The target is the MmcQ/YjbR family DNA-binding protein, from Bacteria.

Target sequence: MTFDEVRQIVLAWRGVEEGTSYGTPALKVRRKILARLREDGDTLVVKGVGPDERAWLIESEPDVYYVTDHYVGWPIVLVRLSAASPDAVTNLLRREWEAIVPAKWREAGDAS

Starting nanobody, numbered sequentially like the target: QVQLQESGGGLVQAGDSLRLSCTTSGSSLDVDNMGWFRQAPGEEREFGASIKSDGKTHYADSVKGRFTISRDNAKNTVYLQMNSLKAEDTAVYYCAAYLTSRGGRPGSRLYWGQGTQVTVSS

Here is the predicted structure of the unmutated complex.
């Protein structure tokens, strides 16, 4: 997928706006970064991904997911959009959006 | 909700084989990626192997060529065949299942089993 496709999906979500962060495109909600495009134009910075989940993603799909030393201490995974499935990216970003926004903004929420 | 139950661990000698199994319950057929992590005493968990619903597999370098992951969709079971075991393979082996969607609920989640002990004596 491309960042334009990420943009089309994610801008439909309540409160999401486009901006920049460190000179590259970013998607934000409630003034917090939801996702940021890296300078290579293909790598998406995705938050809310802890060490165990990140290790799983990188080892099971090394062509799609990676991390650099700069990010290793943070709950972040780097996603090569050109190799990523739209559903996988959308689900990760939706999870982070739900972590940022009030519970009443969620659609069909977790009833249990 | 996905629940995972491991079996097949035990005590063996170096060079022996073991076959681990992990059965999922309560999950839909939407569990896309399954596999195994392991944790040796005093160490962090490390990736072992994974298998996707399309049959693609990945292995950690330390087990490549010795371990084989497979799945039986009819039984909702994933297997780890461990051959040529070494003392360094001594660890608790955790089954894992990764979902990218949970029915109508958004969000990816990694599920764990309780683990099964594998001990390899030299």
């Amino acid at each position: 997928m491309t960042f334009d496709e990420v943009r089309q999906i994610v801008l439909a979500w309540r409160g999401v706006e486009e901006g920049t962060s460190y000179g590259t495109p970013a998607l934000k909600v409630r003034r917090k970064i939801l996702a940021r495009l890296r300078e290579d134009g293909d790598t998406l910075v995705v938050k809310g991904v802890g060490p165990d989940e990140r290790a799983w993603l990188i080892e099971s799909e090394p062509d799609v997911y990676y991390v650099t030393d700069h990010y290793v201490g943070w709950p972040i995974v780097l996603v090569r959009l050109s190799a990523a499935s739209p559903d996988a990216v959308t689900n990760l970003l939706r999870r982070e959006w739900e972590a940022i926004v009030p519970a009443k903004w969620r659609e069909a929420g977790d009833a249990s | 909700q996905v629940q995972l139950q491991e079996s097949g661990g035990g005590l063996v000698q170096a060079g022996d084989s073991l076959r681990l199994s992990c059965t999922t319950s309560g999950s839909s057929l939407d569990v896309d990626n399954m596999g195994w992590f392991r944790q040796a005493p005093g160490e962090e968990r490390e990736f072992g192997a994974s298998i996707k619903s399309d049959g693609k597999t990945h292995y950690a370098d330390s087990v490549k060529g010795r371990f084989t992951i497979s799945r039986d969709n009819a039984k909702n079971t994933v297997y780890l065949q461990m051959n040529s075991l070494k003392a360094e393979d001594t660890a608790v082996y955790y089954c894992a299942a990764y979902l990218t969607s949970r029915g109508g609920r958004p969000g990816s989640r990694l599920y764990w089993g309780q683990g099964t002990q594998v001990t390899v004596s030299s």

Every structure and every effect described here is computed, the effects being judged from the modelled binding interface, and none has been measured.

Round 1: Gly35 to Val, Tyr98 to Asn, Gly107 to Leu

This round makes three substitutions in the nanobody: Gly35 to Val in CDR1, and Tyr98 to Asn and Gly107 to Leu in CDR3. The result is a large predicted loss, and the starting design remains the current lead. In that lead, Tyr98 hydrogen-bonds to target Glu53 and lies against Glu53, Trp56 and Leu57, while Gly35 and Gly107 have only slight contact with Trp56 and Asn91. The variant has no reliable modelled placement, so its new contacts cannot be read. One likely factor is that Asn lacks the aromatic ring Tyr98 offers to Trp56, but the three changes are not separated.

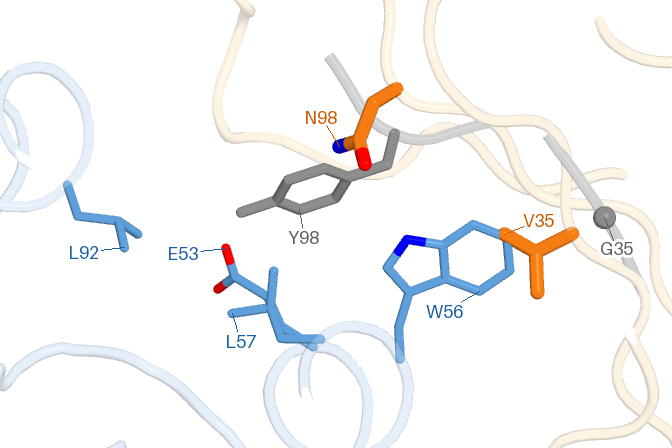
Close-up of Tyr98 to Asn and Gly35 to Val, laid onto the earlier pose, with old side chains gray, new ones orange, and target residues Glu53, Trp56, Leu57 and Leu92 blue. Throughout, dashed lines are the polar contacts of just the one model drawn; the text follows the consensus of the predictions, so the two can differ.

Round 2: Gly35 to Val, Ser50 to Val

Val at position 35 returns, now joined by Ser50 to Val in CDR2. Predicted affinity decreases sharply, and the lead is unchanged. Both original residues sit near target Trp56: Gly35 grazes it, and Ser50 rests against it. The model again gives no dependable pose for the variant. Val adds bulk at both positions, which may crowd this part of the interface, although the pair cannot show which site matters more.

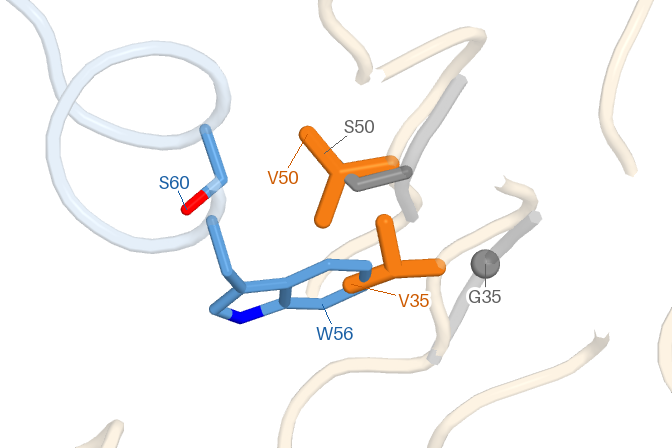
Close-up of Ser50 to Val and Gly35 to Val, laid onto the earlier pose, with target residues Trp56 and Ser60.

Round 3: Thr100 to Gln, Gly107 to Pro

Both substitutions fall in CDR3: Thr100 to Gln and Gly107 to Pro. Together they are expected to help, and both carry forward into a new current lead. Thr100 and Gly107 each had a marginal contact with target Asn91. Gln100 still makes only light contact, with Ala88 and Asn91, whereas Pro107 now sits against Arg95. Elsewhere, nanobody Phe37 and Leu110 reach Asp52, and the backbone of Ser101 hydrogen-bonds to Asn91. Pro has a nonpolar side chain where Gly has none, which probably accounts for the added contact at Arg95; its share of the gain is not isolated.

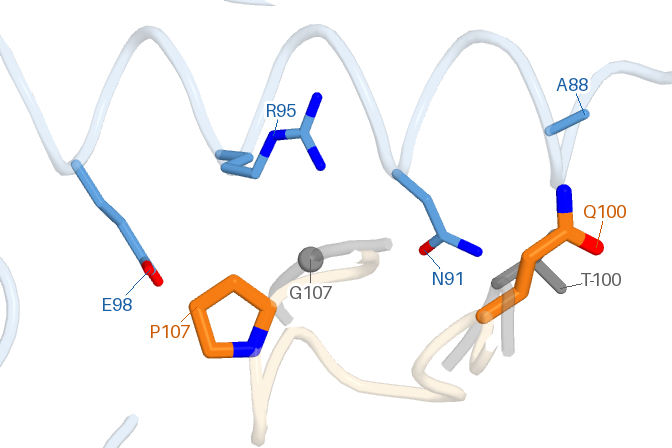
Close-up of Thr100 to Gln and Gly107 to Pro, with target residues Ala88, Asn91, Arg95 and Glu98.

Round 4: Ser50 to His, Arg105 to His, Ser108 to His

Three His residues enter at once, replacing Ser50 in CDR2 and Arg105 and Ser108 in CDR3. The variant is predicted to bind more weakly, and the lead stays. His50 still touches target Trp56 and Ser60 but gives up the hydrogen bond Ser50 made to Ser60. Arg105 had a salt bridge with target Asp110, and the backbone of Ser108 a hydrogen bond to Arg95; neither replacement holds a stable contact. The Ser101 backbone bond to Asn91 and the Pro107 contact with Arg95 also disappear. A plausible contributor is the loss of Arg105's firm positive charge opposite Asp110.

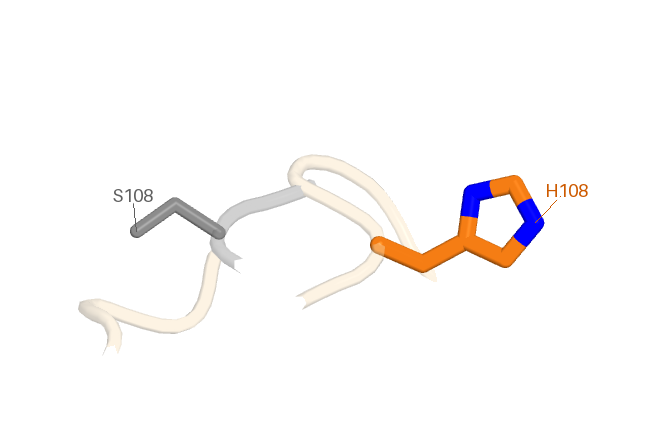
Close-up of Ser108 to His, with the old binder laid onto the new pose and no target residue close enough to be drawn.

Round 5: Tyr98 to His, Arg105 to Gly, Ser108 to Glu

All three changes are in CDR3: Tyr98 to His, Arg105 to Gly and Ser108 to Glu. A large predicted loss follows, so none is kept. In the lead, Tyr98 engages target Glu53, Trp56 and Leu57, Arg105 pairs with Asp110, and the backbone of Ser108 bonds to Arg95. No trustworthy pose emerges for the variant, leaving the fate of these contacts unknown. Gly105 has no charge to offer Asp110, which may contribute, but the round cannot assign blame among the three.

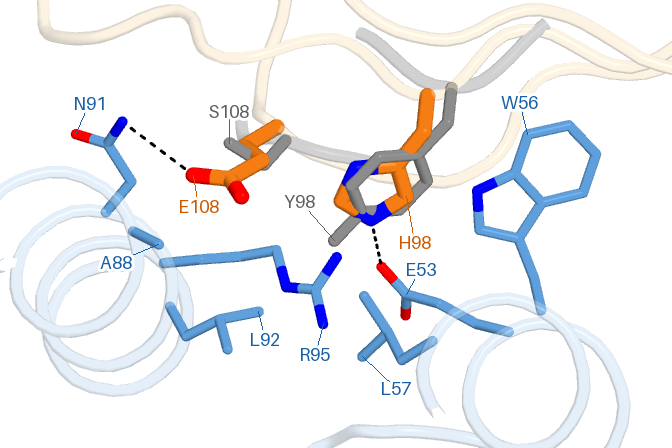
Close-up of Tyr98 to His and Ser108 to Glu, with target residues including Glu53, Trp56, Leu57, Asn91 and Arg95.

Round 6: Tyr98 to Asn, Arg105 to Asn, Ser108 to Asp

The same three CDR3 positions change again, to Asn98, Asn105 and Asp108. This combination is expected to hurt badly, and the lead does not move. The contacts at stake are those of the previous round: Tyr98 with target Glu53, Trp56 and Leu57, Arg105 with Asp110, and the Ser108 backbone with Arg95. The modelled placement is too uncertain to show what replaces them. Asn98 is polar but not aromatic, so it is probably a poor stand-in for Tyr against Trp56.

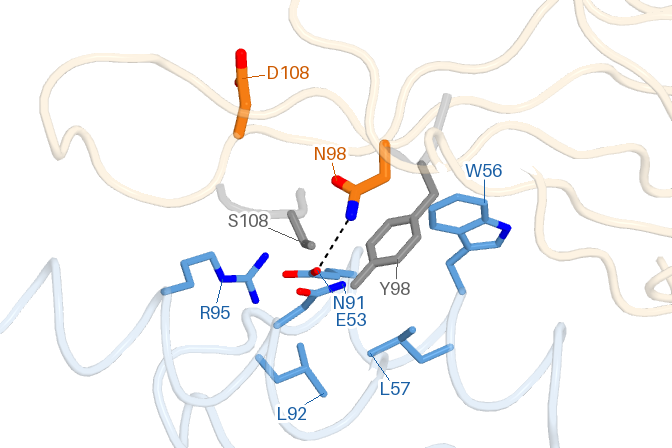
Close-up of Tyr98 to Asn and Ser108 to Asp, with target residues including Glu53, Trp56, Leu57, Asn91 and Arg95.

Round 7: Tyr98 to His, Ser108 to Ala, Leu110 to Phe

CDR3 now receives Tyr98 to His, Ser108 to Ala and Leu110 to Phe. Predicted affinity increases, and all three become part of the current lead. His98 keeps the hydrogen bond to target Glu53 and the contact with Leu57, though it no longer rests on Trp56. The backbone of residue 108 now bonds to Asn91 as well as Arg95, and Phe110 covers the same Asp52, Glu53 and Trp56 as Leu did. In CDR1, Asn33 gains hydrogen bonds to Ser60 and Glu61, while Asp32 comes close to Glu61, a pairing of like charges. Against this, Ser50 and His58 lose hydrogen bonds to Ser60, and Phe37 leaves Asp52. His is both aromatic and polar, which may be why it can replace Tyr here.

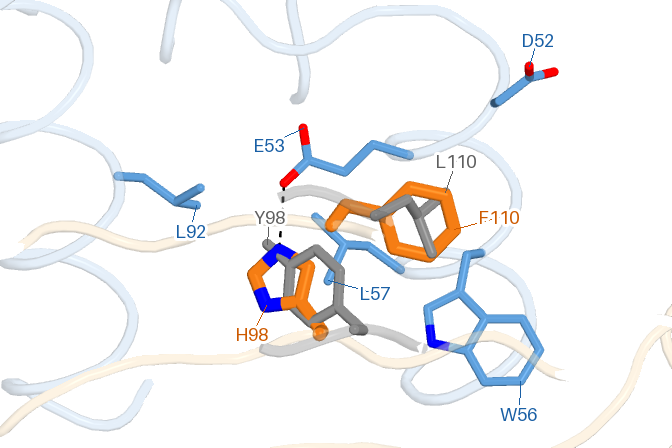
Close-up of Tyr98 to His and Leu110 to Phe, with target residues Asp52, Glu53, Trp56, Leu57 and Leu92.

Round 8: Ser101 to Asp, Ala108 to Thr, Phe110 to Leu

Ser101 becomes Asp, Ala108 becomes Thr, and Phe110 goes back to Leu, all in CDR3. The variant is predicted to bind far more weakly, and the lead is retained. The backbone of residue 101 still bonds to target Asn91, but that of residue 108 keeps only its bond to Arg95. Leu110 stays on Glu53 and Trp56 and leaves Asp52. Asn33 loses its bond to Glu61 and Phe47 its contact with Ser60, while His98 regains Trp56 and His58 touches Glu59. These mixed shifts do not clearly explain so large a drop.

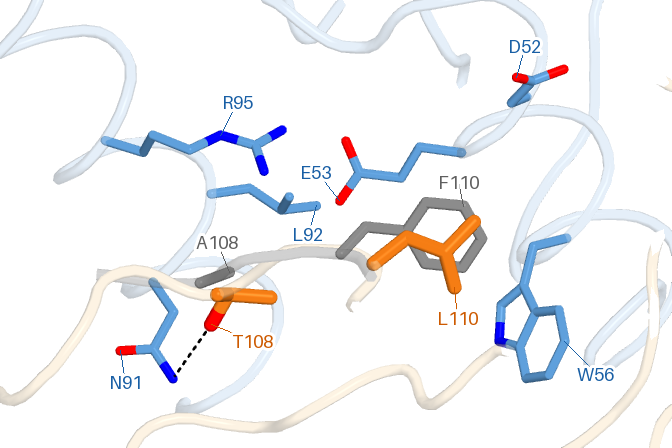
Close-up of Phe110 to Leu and Ala108 to Thr, with target residues including Asp52, Glu53, Trp56, Asn91 and Arg95.

Round 9: Asn33 to Asp, Gln100 to Thr, Ala108 to Thr

This set pairs Asn33 to Asp in CDR1 with Gln100 to Thr and Ala108 to Thr in CDR3. A steep predicted loss results, and nothing is carried forward. Asn33 had hydrogen bonds to target Ser60 and Glu61; Asp33 lies against Trp56 instead. Gln100 touched Asn91, and Thr100 finds no lasting partner. The backbone of Thr108 bonds to Arg95 but not Asn91. The shorter side chain of Thr100 may explain its lost contact, though not necessarily the whole decline.

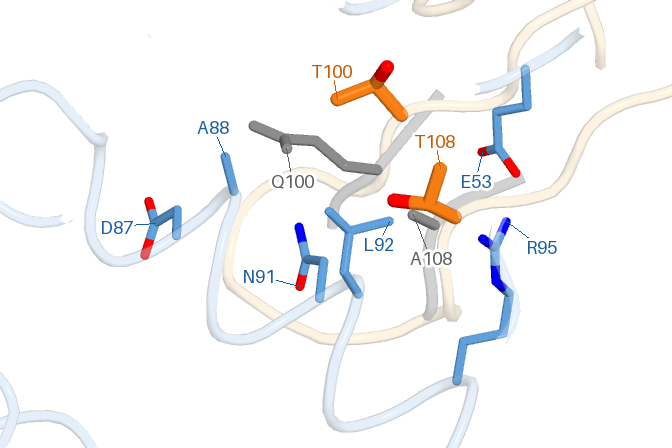
Close-up of Ala108 to Thr and Gln100 to Thr, with target residues including Asp87, Ala88, Asn91 and Arg95.

Round 10: Ser50 to Gln, Gly104 to His, Pro107 to Glu

Ser50 to Gln alters CDR2, while Gly104 to His and Pro107 to Glu alter CDR3. The substitutions are together expected to hurt greatly, and the lead holds. Gln50 looks productive by itself: it touches target Trp56 and Ser60, and hydrogen-bonds to Ser60 and to the backbone of Trp56. Gly104 made slight contacts that His104 does not keep. Pro107 rested on Arg94, Arg95 and Glu98, and Glu107 is left with only a backbone hydrogen bond to Asn91. Losing that nonpolar contact surface may outweigh the new bonds.

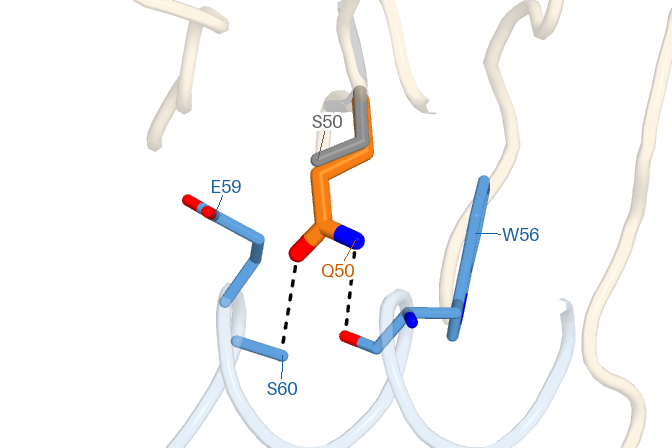
Close-up of Ser50 to Gln, with the old binder laid onto the new pose and target residues Trp56, Glu59 and Ser60.

Round 11: Asp32 to Lys, Asn33 to Asp, Ala108 to Thr

CDR1 changes at two neighboring positions, Asp32 to Lys and Asn33 to Asp, alongside Ala108 to Thr in CDR3. The result is a predicted gain, and all three substitutions enter the current lead. The modelled pose shifts. Asp32 had sat near target Glu61; Lys32 makes no stable contact but removes that clash of like charges, a likely help. Asp33 gives up Asn33's bonds to Ser60 and Glu61 and meets Trp56, and the Thr108 backbone bonds to Asn91 alone. Meanwhile Arg109 forms a salt bridge with Glu98, His98 regains Trp56, and Phe37 regains Asp52. Asp33 and Thr108 also appeared in round 9, so their effect evidently depends on what accompanies them.

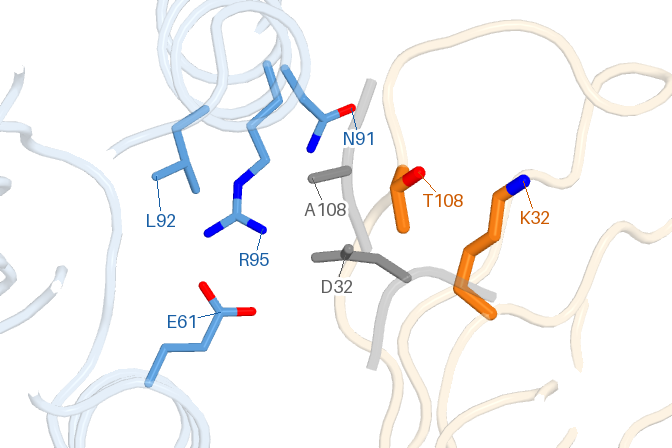
Close-up of Ala108 to Thr and Asp32 to Lys, with target residues Glu61, Asn91, Leu92 and Arg95.

Round 12: Gly35 to Gln, His58 to Phe, Ala97 to Val

One residue changes in each CDR: Gly35 to Gln, His58 to Phe and Ala97 to Val. Predicted affinity falls heavily, leaving the lead as it was. Gly35 and Ala97 only skim target Trp56, whereas His58 contacts Ser60 and hydrogen-bonds to its backbone. The variant cannot be placed with confidence. Phe has no polar group to replace that hydrogen bond, a probable but unisolated part of the loss.

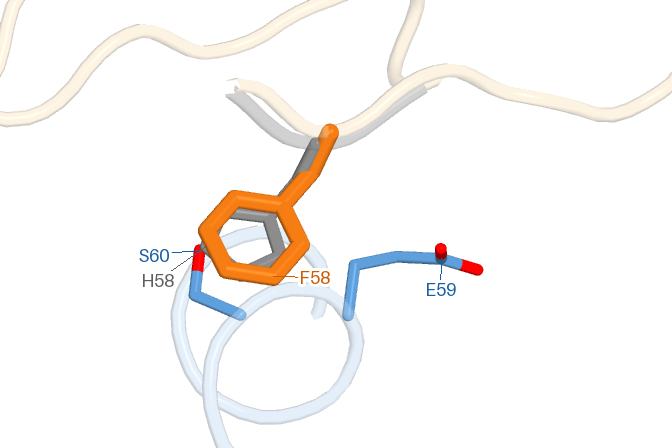
Close-up of His58 to Phe, laid onto the earlier pose, with target residues Glu59 and Ser60.

Round 13: Gln100 to Thr, Gly103 to Ala, Phe110 to Leu

Three CDR3 substitutions are made: Gln100 to Thr, Gly103 to Ala and Phe110 to Leu. They bring a large predicted loss, and the lead survives. Thr100 gains faint contact with target Asp87 and Asn91, residue 103 has no stable contact before or after, and Leu110 covers Asp52, Glu53 and Trp56. The pose shifts, however, and Pro107 leaves Arg94 and Glu98. That reduced contact may matter, but the local changes alone do not account for the size of the drop.

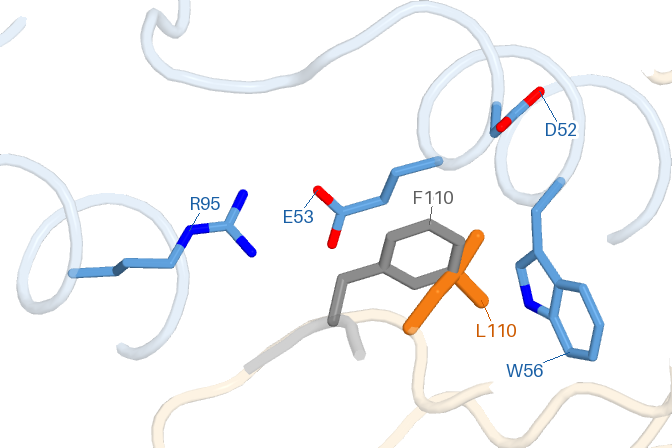
Close-up of Phe110 to Leu, with target residues Asp52, Glu53, Trp56 and Arg95.

Round 14: Met34 to Glu, Ala96 to Tyr, His98 to Ile

Met34 to Glu is in CDR1; Ala96 to Tyr and His98 to Ile are in CDR3. The trio is predicted to bind much more weakly, and the lead is kept. All three original residues meet target Trp56, Met34 only lightly, and His98 also hydrogen-bonds to Glu53. The new arrangement is not reliably modelled. Ile98 cannot form a side-chain hydrogen bond to Glu53, which probably contributes, alongside whatever Glu34 and Tyr96 do.

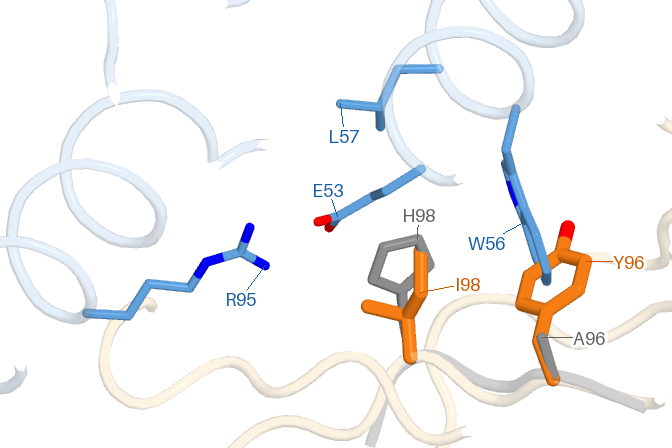
Close-up of His98 to Ile and Ala96 to Tyr, laid onto the earlier pose, with target residues Glu53, Trp56, Leu57 and Arg95.

Round 15: Asp33 to Thr, Arg109 to Asn

Asp33 to Thr in CDR1 is combined with Arg109 to Asn in CDR3. The pair is expected to hurt severely, so the lead remains. Asp33 lies against target Trp56, while Arg109 contacts Arg95 and forms a salt bridge with Glu98. The model offers no firm placement for the variant. Asn is uncharged and cannot sustain that salt bridge, a likely reason for some of the loss.

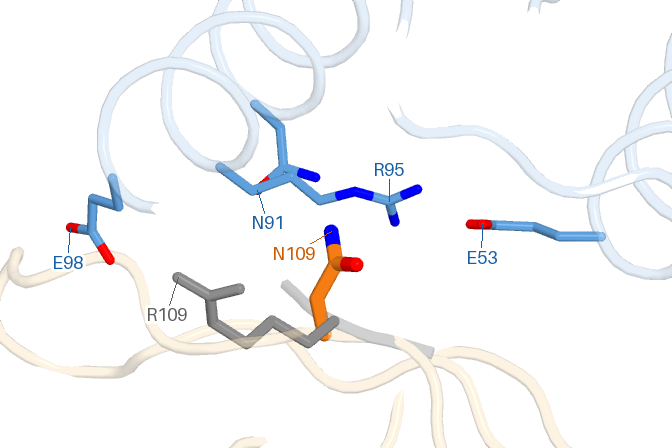
Close-up of Arg109 to Asn, laid onto the earlier pose, with target residues Glu53, Asn91, Arg95 and Glu98.

Round 16: Ser50 to Gly, His58 to Gln, Pro107 to Thr

CDR2 takes Ser50 to Gly and His58 to Gln, and CDR3 takes Pro107 to Thr. Another severe predicted loss follows, with no change of lead. Ser50 touches target Trp56 and hydrogen-bonds to Ser60, His58 also holds Ser60, and Pro107 spans Arg94, Arg95 and Glu98. What the variant does instead is not resolved. Gly50 has no side chain with which to replace Ser50's contacts, but the other two changes may be equally costly.

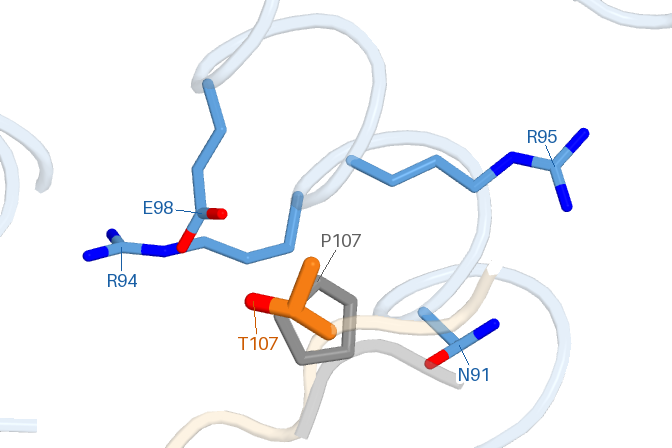
Close-up of Pro107 to Thr, laid onto the earlier pose, with target residues Asn91, Arg94, Arg95 and Glu98.

Round 17: Ser53 to Arg, Phe110 to Leu

Ser53 to Arg in CDR2 accompanies Phe110 to Leu in CDR3. Predicted affinity is essentially unchanged, so the lead keeps Ser53 and Phe110. Neither Ser53 nor Arg53 has a stable target contact. Leu110 stays on target Glu53 and Trp56, as Phe110 did. Ser50 gains a hydrogen bond to Trp56, while His98 loses some contact with Glu53. Leu and Phe are both nonpolar, which may be why they are interchangeable here.

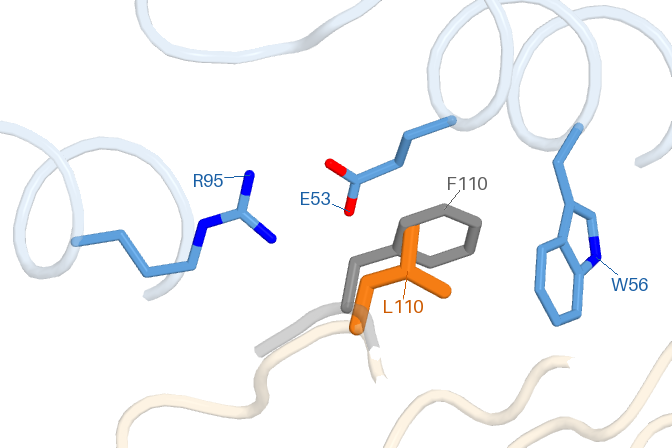
Close-up of Phe110 to Leu, with target residues Glu53, Trp56 and Arg95.

Round 18: His58 to Tyr, Thr108 to Ala, Phe110 to Leu

His58 to Tyr changes CDR2, with Thr108 to Ala and Phe110 to Leu in CDR3. The combination gives a large predicted loss and is not adopted. Tyr58 still touches target Ser60 but lacks His58's hydrogen bond to the backbone there. Ala108 contacts Asn91 without the former backbone bond, and Arg109 loses its salt bridge with Glu98. Leu110 keeps its contacts and was roughly neutral beside Arg53, so the harm more likely comes from Tyr58, Ala108 or both.

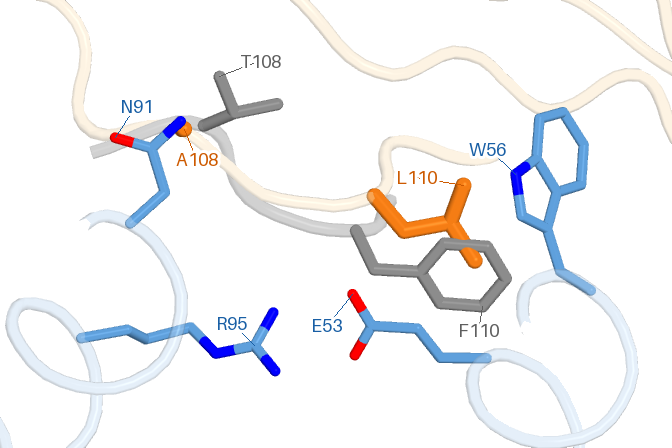
Close-up of Phe110 to Leu and Thr108 to Ala, with target residues Glu53, Trp56, Asn91 and Arg95.

Final design

The best design overall is the lead set in round 11, predicted to bind far more tightly than the start. It carries Lys32, Asp33, His98, Gln100, Pro107, Thr108 and Phe110.

Final nanobody: QVQLQESGGGLVQAGDSLRLSCTTSGSSLDVKDMGWFRQAPGEEREFGASIKSDGKTHYADSVKGRFTISRDNAKNTVYLQMNSLKAEDTAVYYCAAHLQSRGGRPPTRFYWGQGTQVTVSS

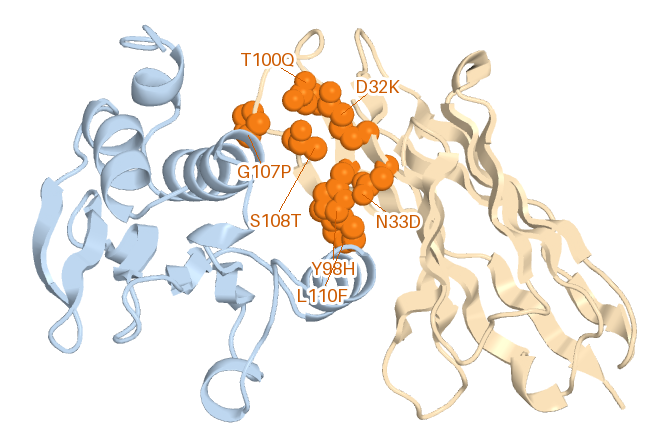
The whole final complex, with the target pale blue, the binder pale orange, and the side chains that differ from the start shown as orange spheres.

What this target asks of a binder

The predictions favor a binder built around target Trp56, with charged and polar contacts at its edges. Phe37, Phe47, Ala96, His98 and Phe110 all meet Trp56. Position 98 appears to want an aromatic side chain that can also hydrogen-bond to Glu53: Tyr and His both appear in leads, while Asn and Ile occur only in losing sets. Position 110 needs a nonpolar side chain, and Leu or Phe seems to serve.

Around Trp56 the target is largely acidic, which suits basic residues: Arg45 pairs with Asp52, Lys52 with Glu61, and Arg102 and Arg109 with Glu98. An acid near Glu61 is best avoided, as the exchange of Asp32 for Lys suggests. Pro107 fits against Arg94, Arg95 and Glu98; Leu, Glu and Thr there all come with losses.

Small Ser50 and hydrogen-bonding His58 are worth keeping beside Ser60, since every replacement tried at either position belongs to a weaker predicted set. The same is true of Gly35, where added bulk is suspect. Position 108 works mainly through its backbone near Asn91, and Ala and Thr each succeed or fail with their partners; His, Glu and Asp appear only in losses. Most of these substitutions were made together, so the lessons are guides to what the predictions favor, not proven rules for single residues.